# Nanobody variants against a Pirellulaceae response regulator receiver protein

Target sequence: MFIDDDPVDQTLYQRMCDRSDEVESTVYFSYADEALEQLTAHPECRPDLIFLDMRIPRMSGLEFLQQIDALGADTTAKMNVIIATTSIHPDDKEAATAFSFVLDFVTKPISNEQLQRIIDELRRA

Starting nanobody, numbered sequentially like the target: QLQLVESGGGLVQAGGSMRLSCAASRNVYQYSVGWHRQAPGKQRELVAKIIRKKIQDADSVKGRFTISRDNTKNTVYLQMNSLKVEDTAVYYCAARRVADVEPYWGQGTQVTVSS

Here is the predicted structure of the unmutated complex.
């Protein structure tokens, strides 16, 4: 799952995922509140990995993380979030690291090598 | 900087049990933390890793080794049961964030299984 309002980023992610043998499906949201609605309505269809831009319109990335955390430990235990942003500010990093399901931060644009490394680390769970 | 210190290695009889400890200098809950081993003349291999609640183990140790952690002590454990002579190796603790290129490595601890 990718939560990013930039169509250039979404196109880049789609091309990288299409080249990967290890990505079975992808879903894209420009708004975090729509992603949250799907996650809460369809708990059986939750993604293995979420890439989240912290700077998005309507519901912010930080608000999204807070709402995910409020779903409870049983729900968040199976969720893996990577923060993808143009720059990693210390305040954003500190706030997001408070959430146990936030695994890492990457600076956009994400490379094929970075994407594959993240997938490889999580795939064999 | 993250520092990892392994302990608990030594000599054990075949069929015996041993527990290895990996003490981290800070909280590693959001890291992928794993045990690797290297027997003489062989490549280093993953034995088991834990990230959050997800556990992976190697087929060669499946059902015999259990990885676990104590987040209050920043410590990851490898419980080794039904030890075999072929389990003889230097065991290394490694930790990395999922997007990082290079893990942090411990110094290693020797495990020797005698017949």
């Amino acid at each position: 799952m990718f939560i990013d309002d930039d169509p250039v980023d979404q196109t880049l992610y789609q091309r990288m995922c299409d080249r990967s043998d290890e990505v079975e499906s992808t879903v894209y949201f420009s708004y975090a509140d729509e992603a949250l609605e799907q996650l809460t309505a369809h708990p059986e269809c939750r993604p293995d990995l979420i890439f989240l831009d912290m700077r998005i319109p309507r519901m912010s990335g930080l608000e999204f993380l807070q709402q995910i955390d409020a779903l409870g430990a049983d729900t968040t235990a199976k969720m893996n979030v990577i923060i993808a942003t143009t720059s990693i500010h210390p305040d954003d990093k500190e706030a997001a690291t408070a959430f146990s399901f936030v695994l890492d931060f990457v600076t956009k644009p994400i490379s094929n090598e970075q994407l594959q490394r993240i997938i490889d680390e999580l795939r064999r769970a | 900087q993250l520092q990892l210190v392994e302990s608990g290695g030594g000599l054990v009889q075949a069929g015996g049990s041993m527990r290895l400890s990996c003490a981290a200098s800070r909280n590693v809950y959001q890291y992928s933390v794993g045990w690797h081993r290297q027997a003489p003349g062989k490549q280093r291999e993953l034995v088991a890793k834990i990230i959050r609640k997800k556990i992976q183990d190697a087929d060669s140790v499946k059902g015999r080794f259990t990885i676990s952690r104590d987040n209050t002590k920043n410590t990851v454990y490898l419980q080794m049961n039904s030890l075999k002579v072929e389990d003889t190796a230097v065991y290394y603790c490694a930790a990395r964030r999922v997007a990082d290129v290079e893990p942090y490595w411990g110094q290693g601890t020797q495990v020797t299984v005698s017949s």

All structures and effects on binding described here are computed, not measured.

## R52H, Q56H and R97N

The first variant puts R52H, Q56H and R97N into the starting nanobody, our initial template, and predicted binding is much weaker. In the template, binder R52 in CDR2 hydrogen-bonds to the backbone of target T76 and M79, and binder R97 in CDR3 to that of target L103. Binder Q56 rests against target R124. Shorter side chains may fail to reach those backbone groups, but the variant cannot be placed reliably.

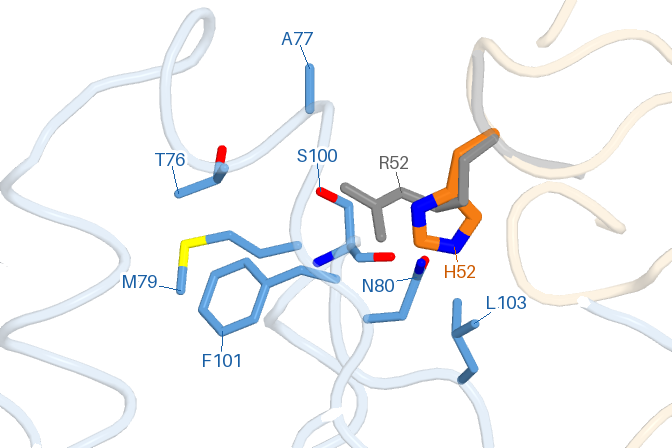
R52H overlaid on the template's pose near target T76, M79 and L103, with the old side chain gray, the new one orange and the target blue. Here and below, any dashes link polar atoms that lie close in one sampled model; the text goes by what most predictions agree on, which may be fewer bonds.

## K53I and D100R

With K53I and D100R, predicted binding weakens sharply. Binder K53 originally touches target A77, while binder D100 sits near the similarly charged target D104 and bonds through its backbone to target R117. Arginine might trade repulsion from one neighbor for repulsion from the other, though no dependable complex emerges to show this.

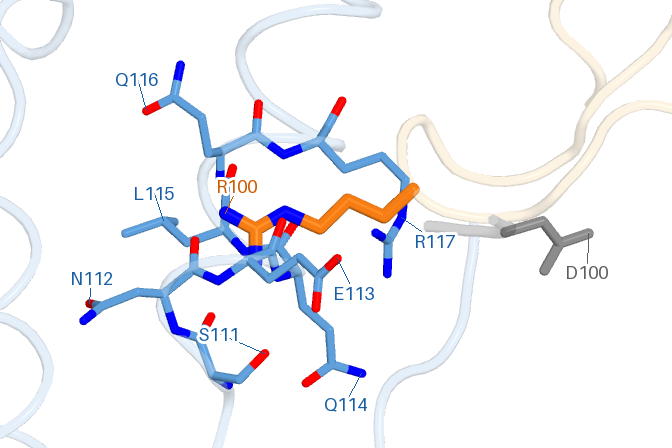
D100R superimposed on the template's pose beside target E113, Q114 and R117.

## S32H, R52M and R96K

Combining S32H, R52M and R96K gives far weaker predicted binding. Target E121 normally receives a hydrogen bond from binder S32 and a salt bridge from binder R96. Histidine could crowd that arrangement, and lysine keeps the charge but alters the geometry. Methionine cannot donate the hydrogen bonds of binder R52. The variant's position is uncertain, so these remain inferences.

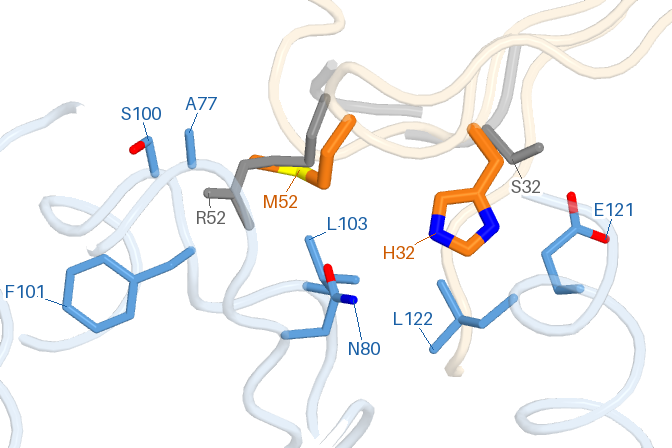
R52M and S32H laid onto the template's pose, with target F101, L103 and E121.

## V98F and A99K

Predicted binding is much weaker after V98F and A99K. In the template's CDR3, V98 nestles against target L103, I118, E121 and L122, and binder A99 against target D104 and I118. A large ring and a long, charged chain probably do not fit where these small residues sit, and no convincing arrangement is found.

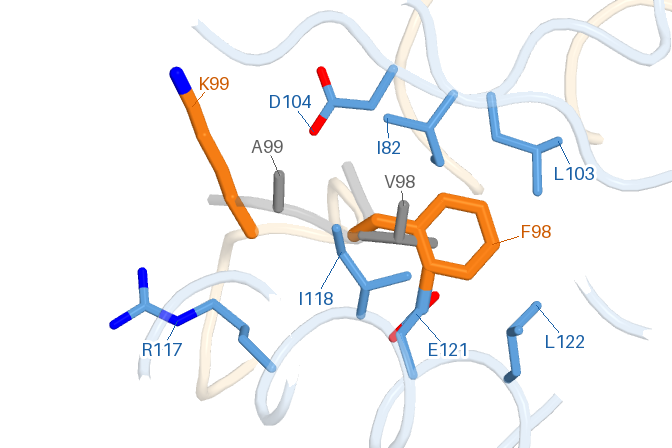
V98F and A99K among target L103, D104, I118 and L122.

## Q30A, R52Q and R97L

The substitutions Q30A, R52Q and R97L greatly weaken predicted binding. Binder Q30 in CDR1 ordinarily hydrogen-bonds to the backbone of target T97, F99 and V102, so every residue replaced here grips the target's main chain. Alanine and leucine side chains cannot do this, and glutamine lacks arginine's reach, which may explain why the nanobody has no clear placement.

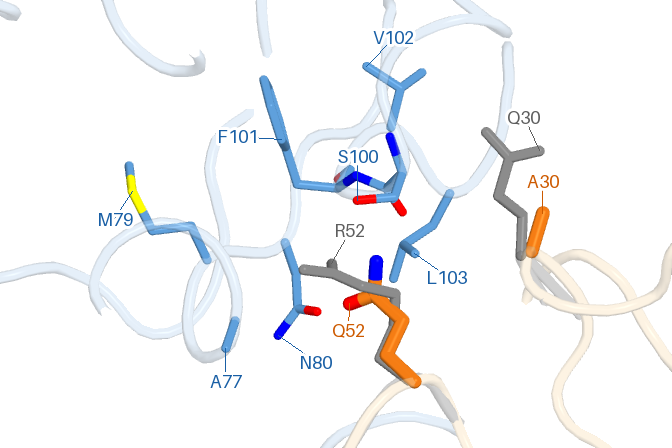
R52Q and Q30A overlaid on the template's pose near target M79, S100 and V102.

## K53S and K54P

With K53S and K54P, predicted binding is stronger. The old lysines lie against target A77 and A125, respectively. Binder S53 now only grazes target R124, while the backbone of binder P54 hydrogen-bonds to it. Binder I51 gains contact with target L103, and binder K49 exchanges its salt bridge to target E121 for packing.

Proline may steady the CDR2 turn, and shedding positive charge may suit a target tail that carries arginines. Neither substitution is isolated, and both enter the template.

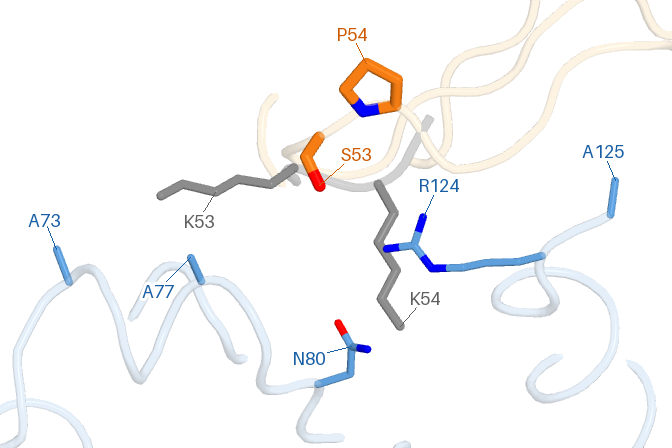
K54P and K53S with target A77, R124 and A125.

## Q30R and Q56D

Adding Q30R and Q56D makes predicted binding weaker. Binder R30 keeps glutamine's backbone partners but shifts its packing from target S100 to T97 and L103. Binder D56 scarcely reaches target A125, where Q56 rests in the template.

Although binder R97 gains a salt bridge to target D104, binder V98 loses target L122 and binder A99 loses its bond to target R117. The losses may outweigh the gains, and the template stays unchanged.

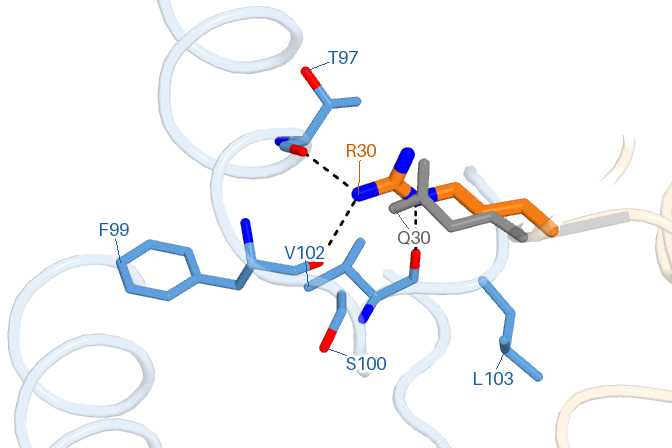
Q30R beside target T97, F99, V102 and L103.

## R52L, P54I and A99V

This variant carries R52L, P54I and A99V, and its predicted binding is far weaker. Leucine cannot reproduce the hydrogen bonds of binder R52, which in this template also reach target N80. Isoleucine removes proline's constraint near target R124, and valine adds a branch beside target D104 and I118. Any of these could account for the lack of a settled complex.

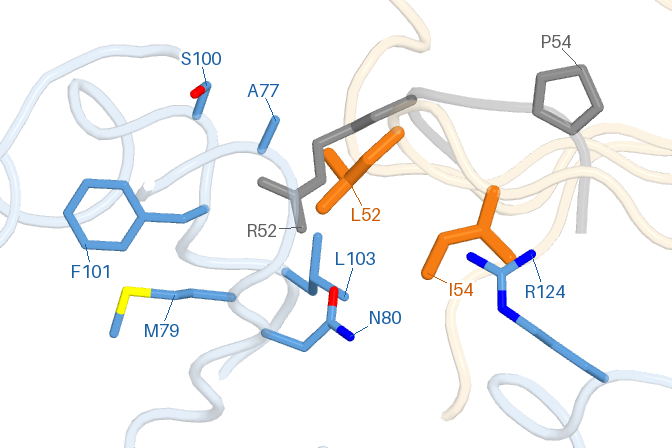
R52L and P54I laid onto the template's pose, with target M79, N80 and R124.

## I51E, I55D and R96A

Much weaker predicted binding follows I51E, I55D and R96A. In the template, binder I51 contacts target L103 and E121, and binder I55 contacts target R124. The substitutions put acids in place of this nonpolar packing, one of them beside target E121, while removing that residue's salt bridge with binder R96. The charge balance probably suffers, though there is no trustworthy structure to inspect.

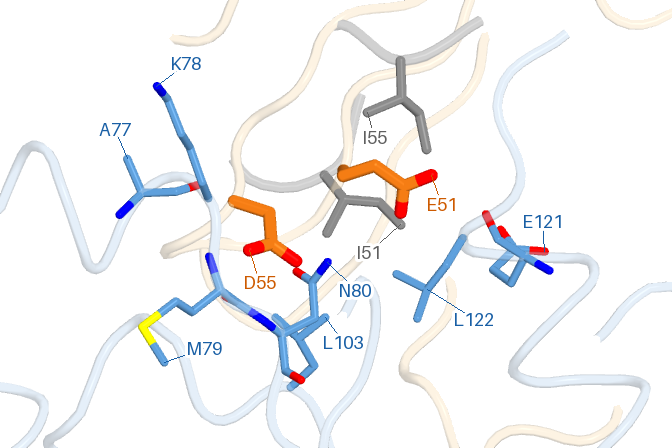
I55D and I51E superimposed on the template's pose near target L103, E121 and L122.

## I55Q and D100W

Together, I55Q and D100W leave predicted binding far weaker. Glutamine may pack less well than isoleucine along target R124. Tryptophan removes the like charge near target D104 but may be too bulky for this part of CDR3. The variant's own contacts are unresolved.

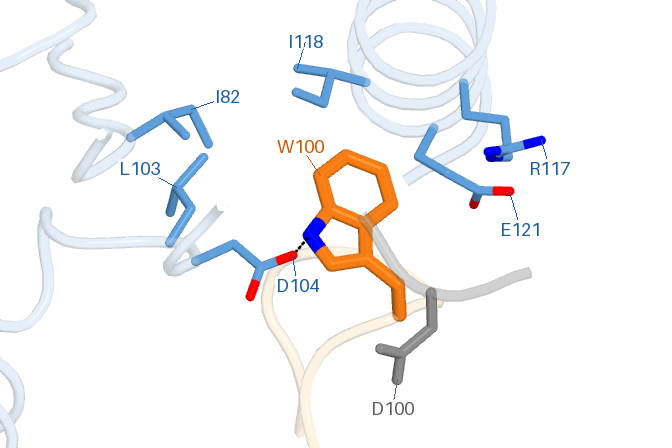
D100W with target D104, R117 and I118.

## R96Q, A99V and D100S

Predicted binding becomes much weaker with R96Q, A99V and D100S. Neutralizing binder R96 and D100 should ease repulsion from target R117 and D104, respectively, yet no reliable complex results. Losing the salt bridge to target E121, or crowding target I118 with valine, plausibly costs more than that relief provides.

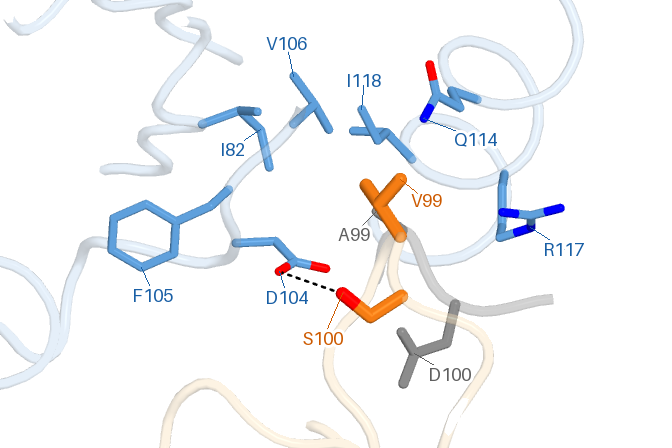
A99V and D100S near target D104, R117 and I118.

## S53V, Q56Y and V101E

Introducing S53V, Q56Y and V101E strengthens predicted binding. Binder E101 packs against target R117, which valine hardly reached, and their opposite charges may help. Binder Y56 offers a broad ring to target A125, while binder V53 only brushes target A77. Binder K49 also regains its salt bridge to target E121. The credit cannot be divided, and all three substitutions join the template.

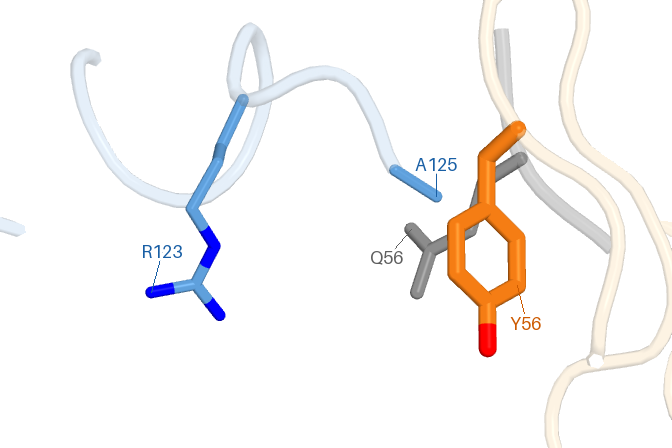
Q56Y beside target R123 and A125.

## Y56Q, D100E and E101V

When Y56Q, D100E and E101V are combined, predicted binding is much weaker. Binder Q56 and V101 make only glancing contact with target A125 and R117, respectively, where the template packs closely. Binder E100 lacks aspartate's backbone bond to target R117, and binder V98 loses target L122. Because two recent substitutions are undone at once, this says little about D100E alone.

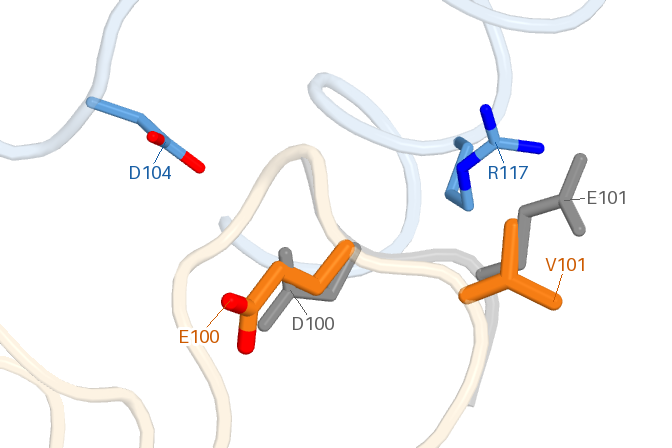
D100E and E101V with target D104 and R117.

## P54S and A99R

The pair P54S and A99R yields far weaker predicted binding. Binder P54 only skims target R124 in this template, although serine could still loosen the turn. Binder A99 lies close enough for its backbone to bond with target D104 and R117. Arginine may force that segment away, consistent with a complex that cannot be modelled with confidence.

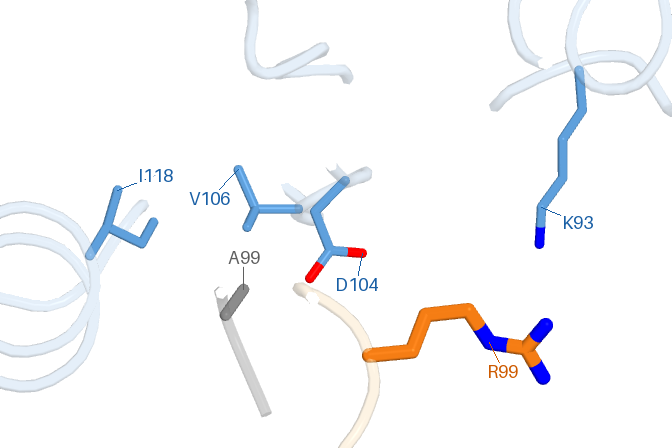
A99R overlaid on the template's pose near target D104, V106 and I118.

## Y29I, Q30R and D100R

After Y29I, Q30R and D100R, predicted binding is much weaker. Isoleucine replaces the binder ring that leans on target S100, and binder R100 again brings positive charge near target R117. An earlier variant with Q30R retained a defined position whereas this one does not, which suggests that the other substitutions contribute.

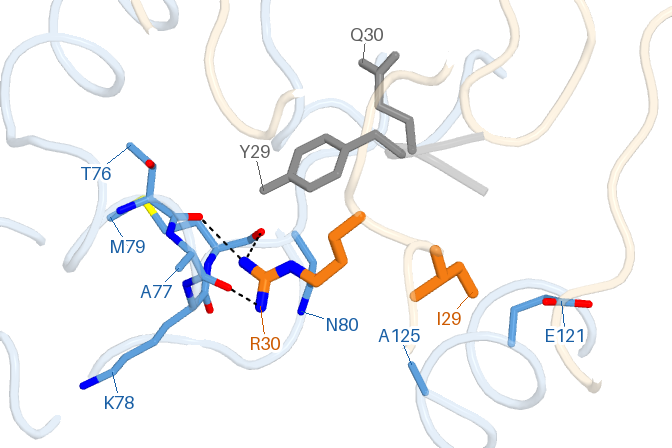
Q30R and Y29I with target T76, A77, M79 and E121.

## V53S, D57Y and D100E

Predicted binding is stronger with V53S, D57Y and D100E. Binder D57 had no steady partner, but Y57 forms a backbone-to-backbone hydrogen bond with target A125. Binder S53 lightly touches target R124, and binder P54 regains its bond there.

Binder E100 barely meets target D104 and R117, giving up a backbone bond but perhaps easing repulsion, while binder V98 gains a backbone bond to target D104. On the other hand, binder R52 and V98 lose packing on target F101 and L122, and binder E101 approaches the acidic target E113. D100E also appeared in a variant with much weaker predicted binding, so context probably matters. All three substitutions are carried forward.

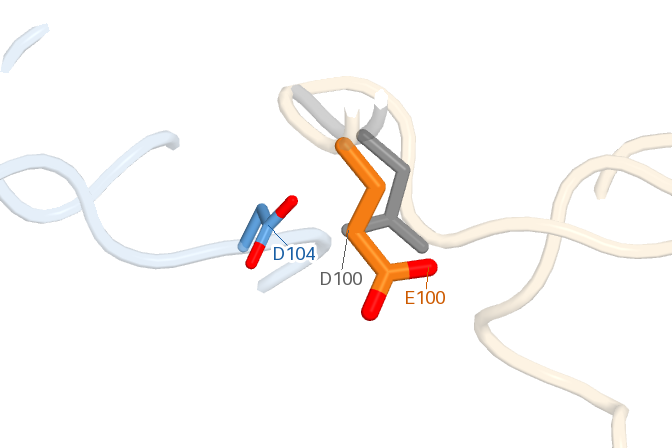
D100E beside target D104.

## I51L, R52K and A99S

The substitutions I51L, R52K and A99S make predicted binding far weaker. Binder L51 adds contact with target L122, and binder S99 adds a hydrogen bond to target D104. Binder K52 keeps arginine's hydrogen-bond partners and adds target A77, but no longer packs against target L103. Binder I55 loses target L122. These modest shifts do not explain so large a drop.

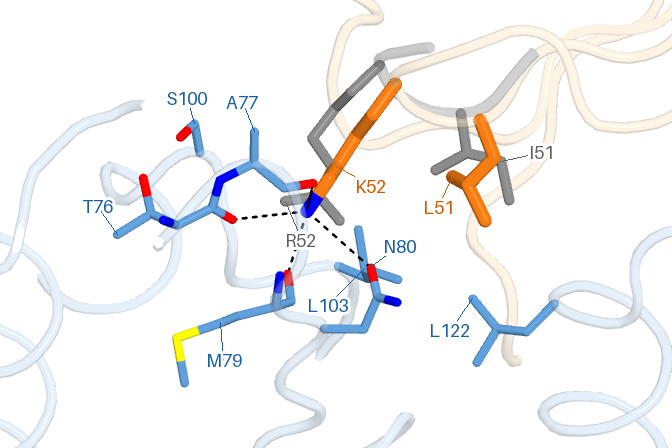
R52K and I51L among target T76, M79, N80, L103 and L122.

## I51L, S53G and E100Y

With I51L, S53G and E100Y, predicted binding weakens greatly. Leucine changes the shape presented to target L103, glycine may make CDR2 too flexible, and tyrosine adds bulk near target D104 and R117. No credible placement is available to distinguish these possibilities, and the template is retained.

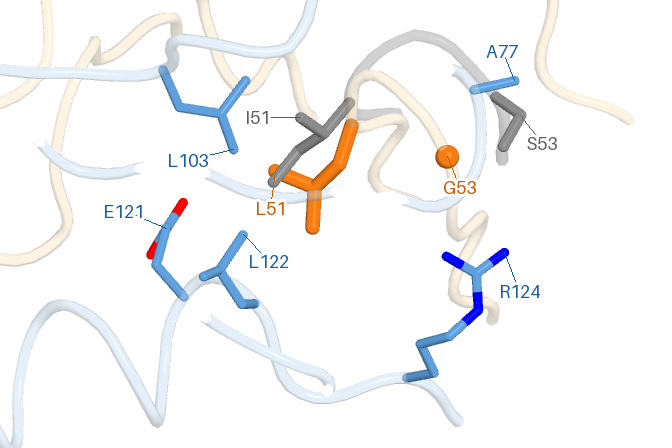
I51L and S53G laid onto the template's pose, with target L103, L122 and R124.

## What the predictions favor

The best design overall carries K53S, K54P, Q56Y, D57Y, D100E and V101E, and its predicted binding is much stronger than that of the start.

Final sequence: QLQLVESGGGLVQAGGSMRLSCAASRNVYQYSVGWHRQAPGKQRELVAKIIRSPIYYADSVKGRFTISRDNTKNTVYLQMNSLKVEDTAVYYCAARRVAEEEPYWGQGTQVTVSS

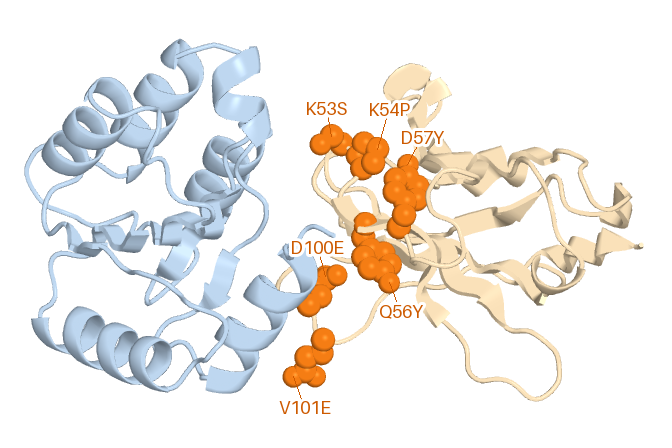
The final complex, with the target pale blue, the binder pale orange and side chains that differ from the start as orange spheres.

Every variant combines substitutions, so preferences at single positions are inferred. The predictions favor polar side chains that reach the target's loop backbone: binder Q30, R52 and R97. They also favor surrounding target E121 with the small hydroxyl of binder S32 and the positive charges of binder K49 and R96. Near target L103, D104 and I118, the preferred binder residues are nonpolar and closely fitted: I51, V98 and the small A99.

The room for change lies around this core. Along the target's tail, the predictions favor binder P54, I55, Y56 and Y57, which combine packing with backbone hydrogen bonds. Near target R117, they favor acidic residues at binder positions 100 and 101.

They disfavor enlarging binder positions 98 and 99, placing arginine or an aromatic ring at 100, and putting acids at 51 and 55. Every variant replacing binder I51, R52, R96 or A99 has much weaker predicted binding, even when the replacement is chemically similar.